User: Which surface does this minibinder cover on its target, a thioesterase domain-containing protein from Comamonadaceae?

Target: MALEDFPEPLLHTIGFSSLLKTDPEAGTARVRFIARPEFAHTNGTIVQGGIITAWLDNAMAFAVVGRDPSAALASLELKVSFLERVGVETFEVEARIVRWGRSIVFLEADLWAADGRLLARASSTGKLLRVAA

Starting binder: MWKLKSISFKIKKNEWGEFSLRADITEVDDGGKIRRFSQMRAMLPTLEEAIEEAKEVAKEAMQ

Structure prediction before any mutation:
Amino acid sequence: MALEDFPEPLLHTIGFSSLLKTDPEAGTARVRFIARPEFAHTNGTIVQGGIITAWLDNAMAFAVVGRDPSAALASLELKVSFLERVGVETFEVEARIVRWGRSIVFLEADLWAADGRLLARASSTGKLLRVAA
Amino acid sequence: MWKLKSISFKIKKNEWGEFSLRADITEVDDGGKIRRFSQMRAMLPTLEEAIEEAKEVAKEAMQ
Repeated sequence: MALEDFPEPLLHTIGFSSLLKTDPEAGTARVRFIARPEFAHTNGTIVQGGIITAWLDNAMAFAVVGRDPSAALASLELKVSFLERVGVETFEVEARIVRWGRSIVFLEADLWAADGRLLARASSTGKLLRVAA
Repeated sequence: MWKLKSISFKIKKNEWGEFSLRADITEVDDGGKIRRFSQMRAMLPTLEEAIEEAKEVAKEAMQ
């Protein structure tokens, strides 16, 4: 799967702004998301946890594809810890491959505020699917 | 020391009329080893803005 083949309607829907960098050797991806008021629940001030989850999950998928474009990620488990409230602001997610197995990959991702506060953290187990080069 | 070997840009227009930019950067070190990075920008309202983002990415790649 090429990086630009991620479904653009979905990326737009969740406020994707930029893939700031993939680093295939480190197994990392850094992604910018811009929250919108429609992502926030009552009062329009706190981003809904499902949106935050989508950001973390999307960034982990970018780390996989950035490492190996012949692979696609099928998520099997996703655990998210919501550490602080997330406002309607701009955020960055750093995702990293913890272990690249033969068919199973382990990933982590962190959601950072612009001021450096850690707002959420995820871990994931996924299956690597192979696609034609 | 890693030096820029090549950079490619792809700009797409989506069904909402917004533009995205993909950049693929290849670097080579003194020993001939290759490494690759990718970047992408989205939610760009005009083609001109996508081109300006490509210029910024190119400046960063030249370090």

Advisor: The site spans the target's strand from S17 to K21, helix residues E8, L11, H12 and F62, and loop residues including E4, F16 and P69. All structures and binding changes here come from computational predictions, and none is measured. Each design is compared with the best so far, called the reference.

User: Which direction does the affinity move with W16Y+M40F?

Advisor: Upward, in the prediction, so this becomes the reference. The starting binder has no reliable placement. Now F40, on its third strand, rests against target E4, F16 and L19, with a backbone hydrogen bond to L19. Binder Y16, in a loop, makes no consistent contact, which points toward F40, though neither mutation is tested alone.

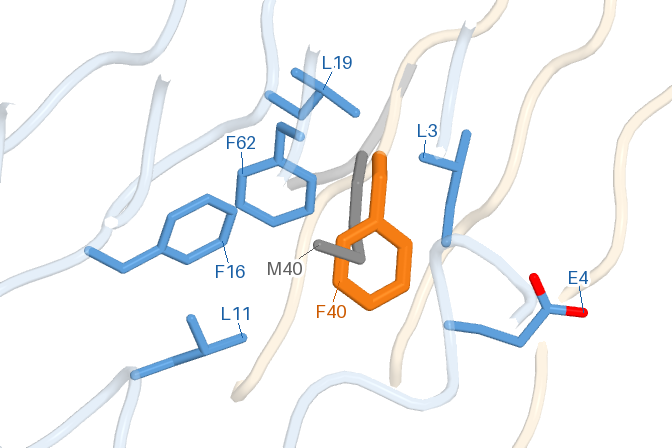
M40F near target E4, F16 and L19, with the old side chain gray, the new one orange and target residues blue. In every panel, a dashed line is a polar contact in that particular model; the discussion ignores those that don't recur across predictions.

User: What happens to binding if we go with R35N?

Advisor: Predicted binding gets weaker. R35, on the binder's third strand, only grazes target E25, yet with asparagine the binder's placement becomes uncertain. So faint a contact doesn't explain the loss.

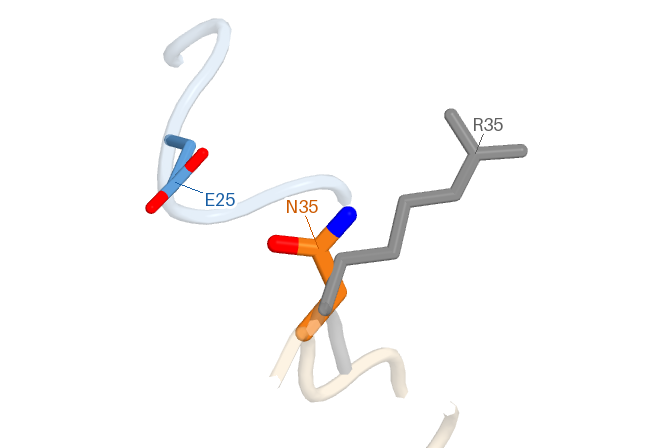
R35N near target E25.

User: Could you estimate whether R36F strengthens, weakens or preserves binding?

Advisor: Weakens, by this prediction. Binder R36, next along the strand, just brushes target T22 and P24. The mutant has no dependable position on the target, and the contacts leave the cause open.

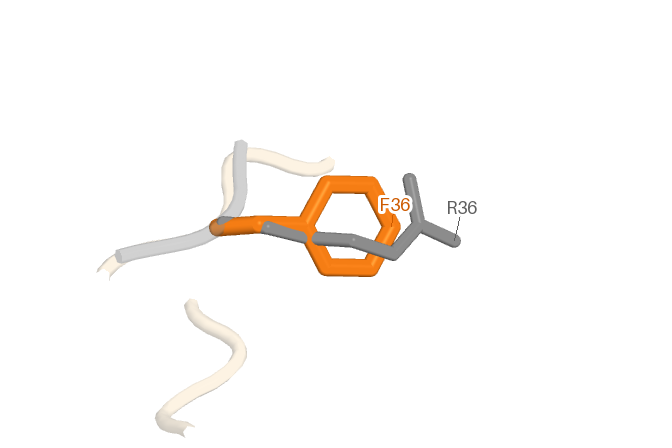
R36F, with no target residue close enough to draw.

User: Which way does affinity move with K10A+R36H?

Advisor: Downward, as modelled. K10, on the binder's first strand, skims target E4, and binder R36 is similarly peripheral. No clear docking remains. Losing positive charge might matter, but the two effects can't be separated.

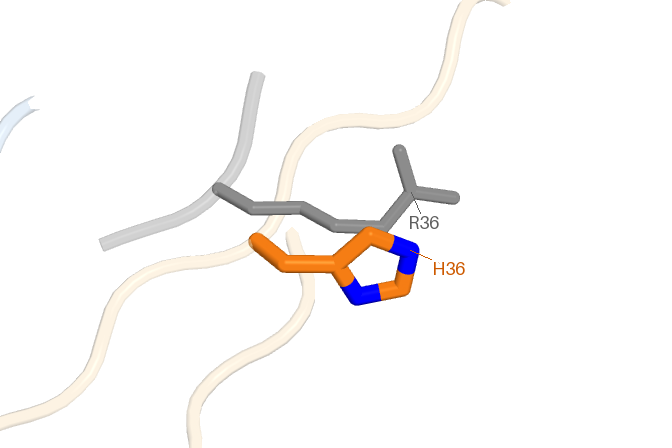
R36H, with no target residue within drawing range.

User: What happens with K10I+A42L?

Advisor: Binding is expected to weaken. A42, on the binder's third strand, lightly touches target E8, F16 and S17, and the mutant's placement is unresolved. Leucine may crowd that spot, although the binder also loses K10 near target E4.

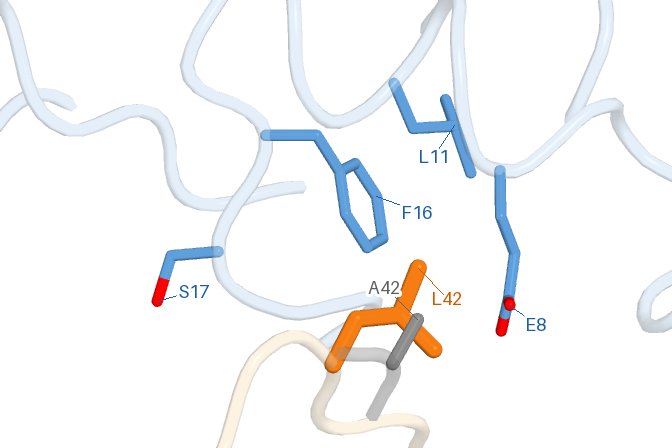
A42L near target E8, L11, F16 and S17.

User: Does F37W+F40Y strengthen, weaken or preserve binding?

Advisor: It weakens it, by the computed estimate. On the reference's third strand, F37 lies against target K21 and D23, and F40 against target E4, F16 and L19. The mutant has no convincing fit. A bulkier ring at 37 or a hydroxyl beside the hydrophobic patch could be responsible.

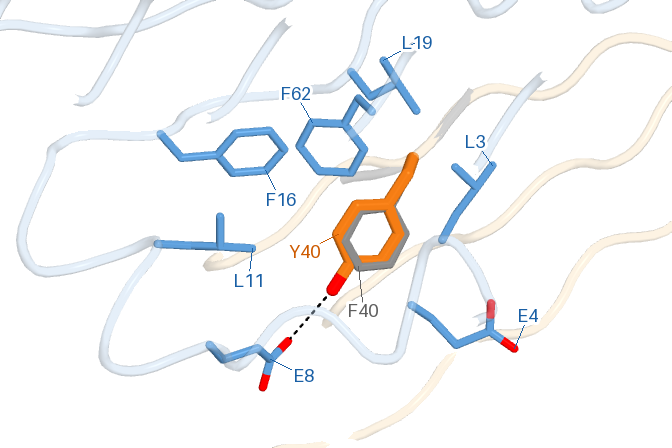
F40Y near target E4, L11, F16 and L19.

User: Where does affinity go with K10R+F37I?

Advisor: Down, in the prediction. Arginine keeps the charge near target E4, while isoleucine replaces the flat ring lying on target K21 and D23. The resulting complex is uncertain, and either change of shape may contribute.

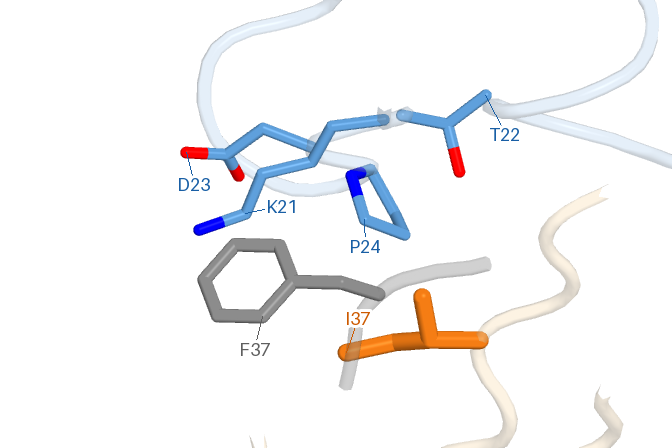
F37I near target K21, T22, D23 and P24.

User: What happens to binding with F40H?

Advisor: Predicted binding gets far weaker. The binder gives up the phenyl ring against target F16 and L19 and can no longer be placed reliably. Histidine is smaller and more polar, so this single mutation suggests that the patch needs a substantial hydrophobic partner.

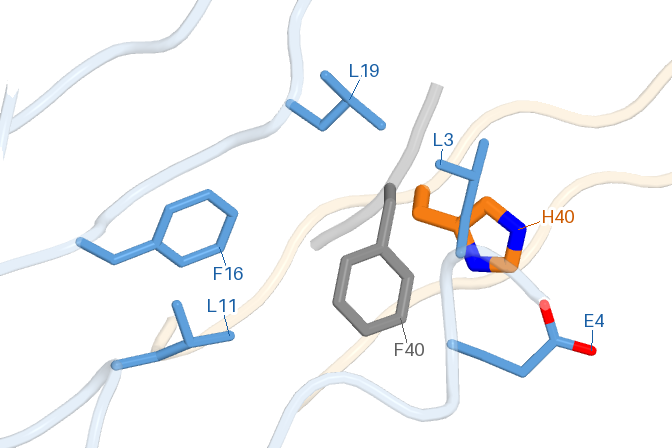
F40H near target E4, L11, F16 and L19.

User: What is your estimate for F40W+M43G: stronger, weaker or preserved?

Advisor: Weaker, as computed. M43, on the binder's third strand, leans on target helix residues E8, L11 and H12. Glycine removes that side chain and may loosen the strand, while tryptophan may be too large at 40. Either could account for the mutant's ill-defined docking.

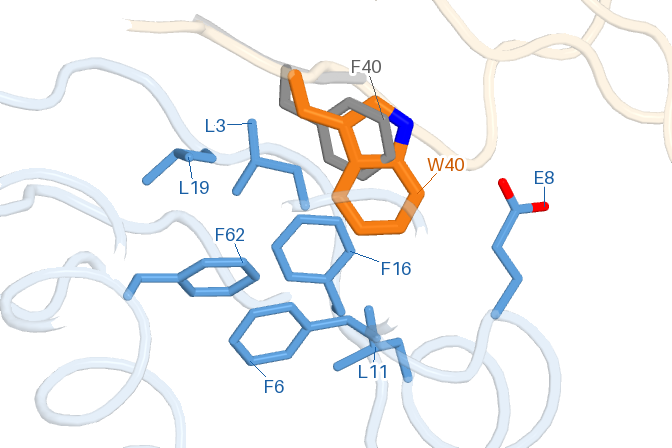
F40W near target F6, L11, F16, L19 and F62.

User: Which direction does affinity take with S38T+A42K?

Advisor: Downward, by prediction. Binder S38, on the third strand, hydrogen-bonds with target T22, including backbone to backbone. Threonine could in principle do likewise, whereas lysine may fit poorly in alanine's place near target F16. With no trustworthy mutant complex, that remains a guess.

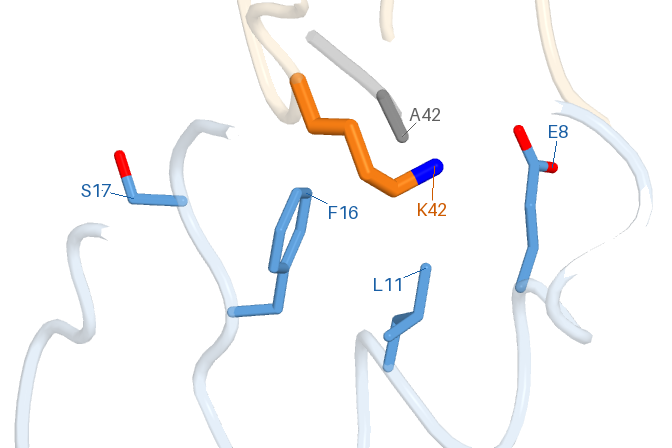
A42K near target E8, L11, F16 and S17.

User: What if we go with R22L+A42N?

Advisor: Modelled binding gets weaker. R22, on the binder's second strand, forms a salt bridge with target E4 and touches L3. Leucine cannot make that bridge, and asparagine adds polar bulk at 42. Either may be why the binder finds no settled position.

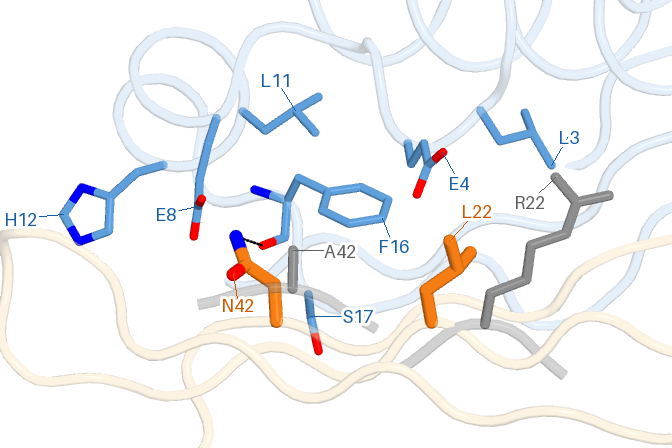
A42N and R22L near target L3, E4, E8, F16 and S17.

User: Would R22E+Q39R strengthen, weaken or preserve binding?

Advisor: Weaken, by this prediction. Glutamate replaces the salt bridge partner of target E4 with a like charge. Binder Q39, on the third strand, rests on target L20 and hydrogen-bonds to its backbone, which arginine may not reproduce. The new arrangement is too uncertain to tell which matters.

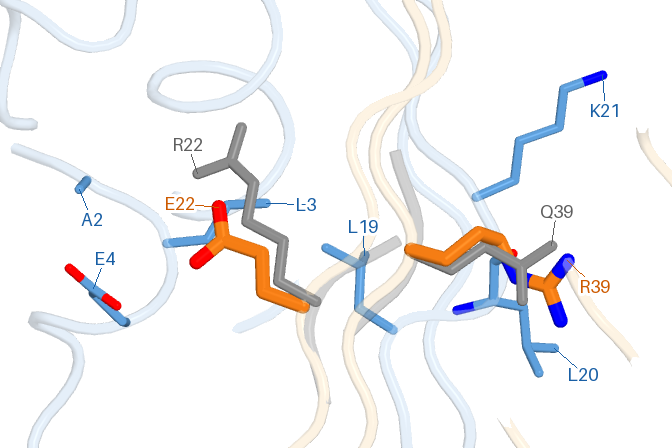
R22E and Q39R near target L3, E4 and L20.

User: Which way does affinity go with N14H+F37L?

Advisor: Sharply downward, as modelled. N14, on the binder's first strand, hydrogen-bonds to target E8, and binder F37 covers target K21 and D23. The mutant lacks a clear fit, perhaps because a polar anchor and a packing contact are disturbed together.

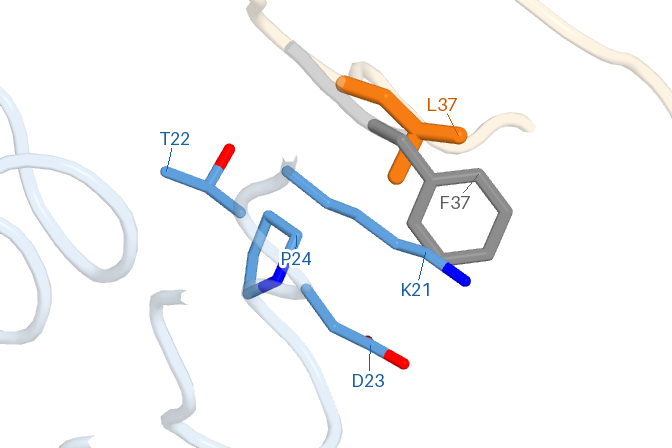
F37L near target K21, T22, D23 and P24.

User: What happens to binding with F37V+Q39N?

Advisor: It is predicted to get much weaker. Both side chains shorten, so valine may fall short of target K21 and D23, and asparagine of the target's L20 backbone. No reliable placement is available to confirm either idea.

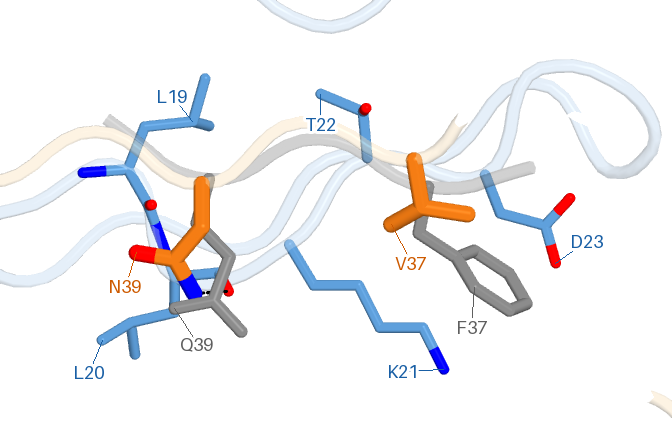
F37V and Q39N near target L20, K21 and D23.

User: Could you estimate whether K10H strengthens, weakens or preserves binding?

Advisor: Weakens, by the computed estimate. Binder K10 has only a glancing contact with target E4, yet histidine leaves the docking in doubt. Charge might contribute, but the charge-preserving K10R also loses when paired with F37I, so the cause is unclear.

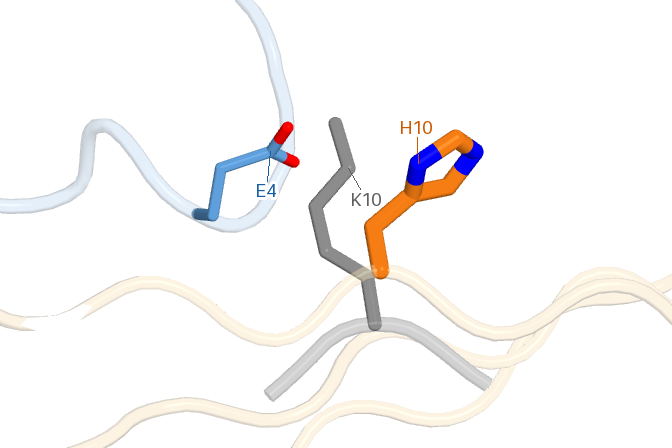
K10H near target E4.

User: Where does affinity move with S38N+M43K?

Advisor: Far downward, in the prediction. Lysine puts a charge where methionine meets target L11 and H12, and asparagine, less suited to strands, may disturb the pairing with target T22. The mutant has no well-defined position, and neither mutation can be singled out.

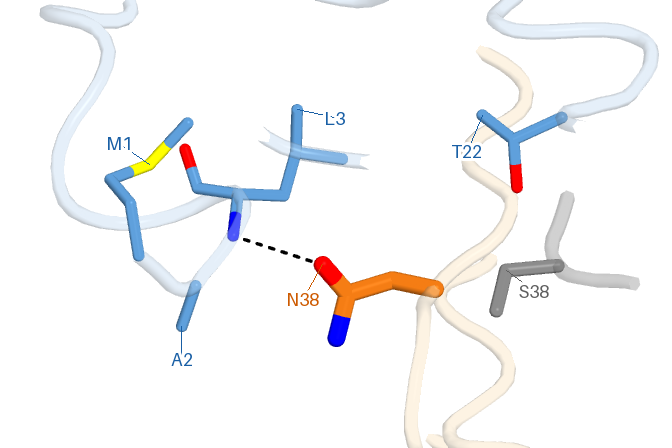
S38N near target M1, A2, L3 and T22.

User: What happens if we go with M43I?

Advisor: Predicted binding improves greatly, making this the reference. Where methionine touches target E8, L11 and H12, isoleucine sits against L11, H12 and F16 and forms a backbone hydrogen bond with target S17. Being hydrophobic and beta-branched, it plausibly steadies the strand while fitting the patch.

The binder also shifts. Its Y16 now rests on target H12, its E18 hydrogen-bonds to that histidine, and its S20 hydrogen-bonds to target E8. In exchange, binder R22 leaves target L3, and binder F37 leaves target K21 and D23.

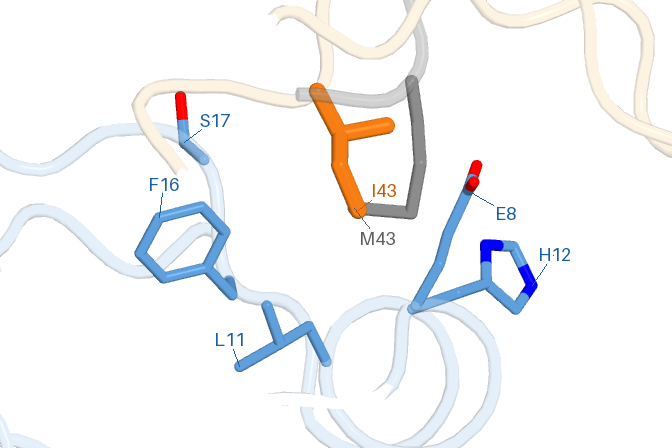
M43I near target E8, L11, H12, F16 and S17.

User: Which design is best overall?

Advisor: The one carrying W16Y+M40F+M43I, which has a confidently modelled interface and is predicted to bind far better than the start.

Its sequence: MWKLKSISFKIKKNEYGEFSLRADITEVDDGGKIRRFSQFRAILPTLEEAIEEAKEVAKEAMQ

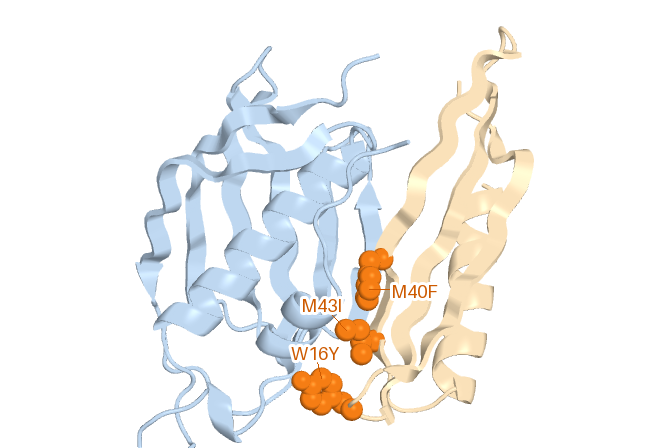
The whole final complex, with the target pale blue, the binder pale orange and side chains that differ from the start as orange spheres.

User: What does this target want from a binder?

Advisor: The predictions favor a strand that pairs with the target's own, through backbone hydrogen bonds from binder R41 to target L19 and binder I43 to target S17. That strand presents hydrophobic side chains to target L11 and F16, with phenylalanine at 40 and isoleucine at 43 the best of those tried. Its small A42 sits against target S18, and its R35 and F37 against target P69.

Around this core they favor polar partners: binder N14 and S20 for target E8, binder E18 for target H12, with Y16 alongside, and a positive binder R22 for target E4.

They disfavor histidine at 40 most clearly, and also K10H, R35N and R36F, although those three positions make little contact before the shift. Enlarging A42, replacing F37 or Q39, removing the positive charge at 22, or putting glycine or lysine at 43 also looks unfavorable, but that evidence comes only from paired mutations in the earlier arrangement.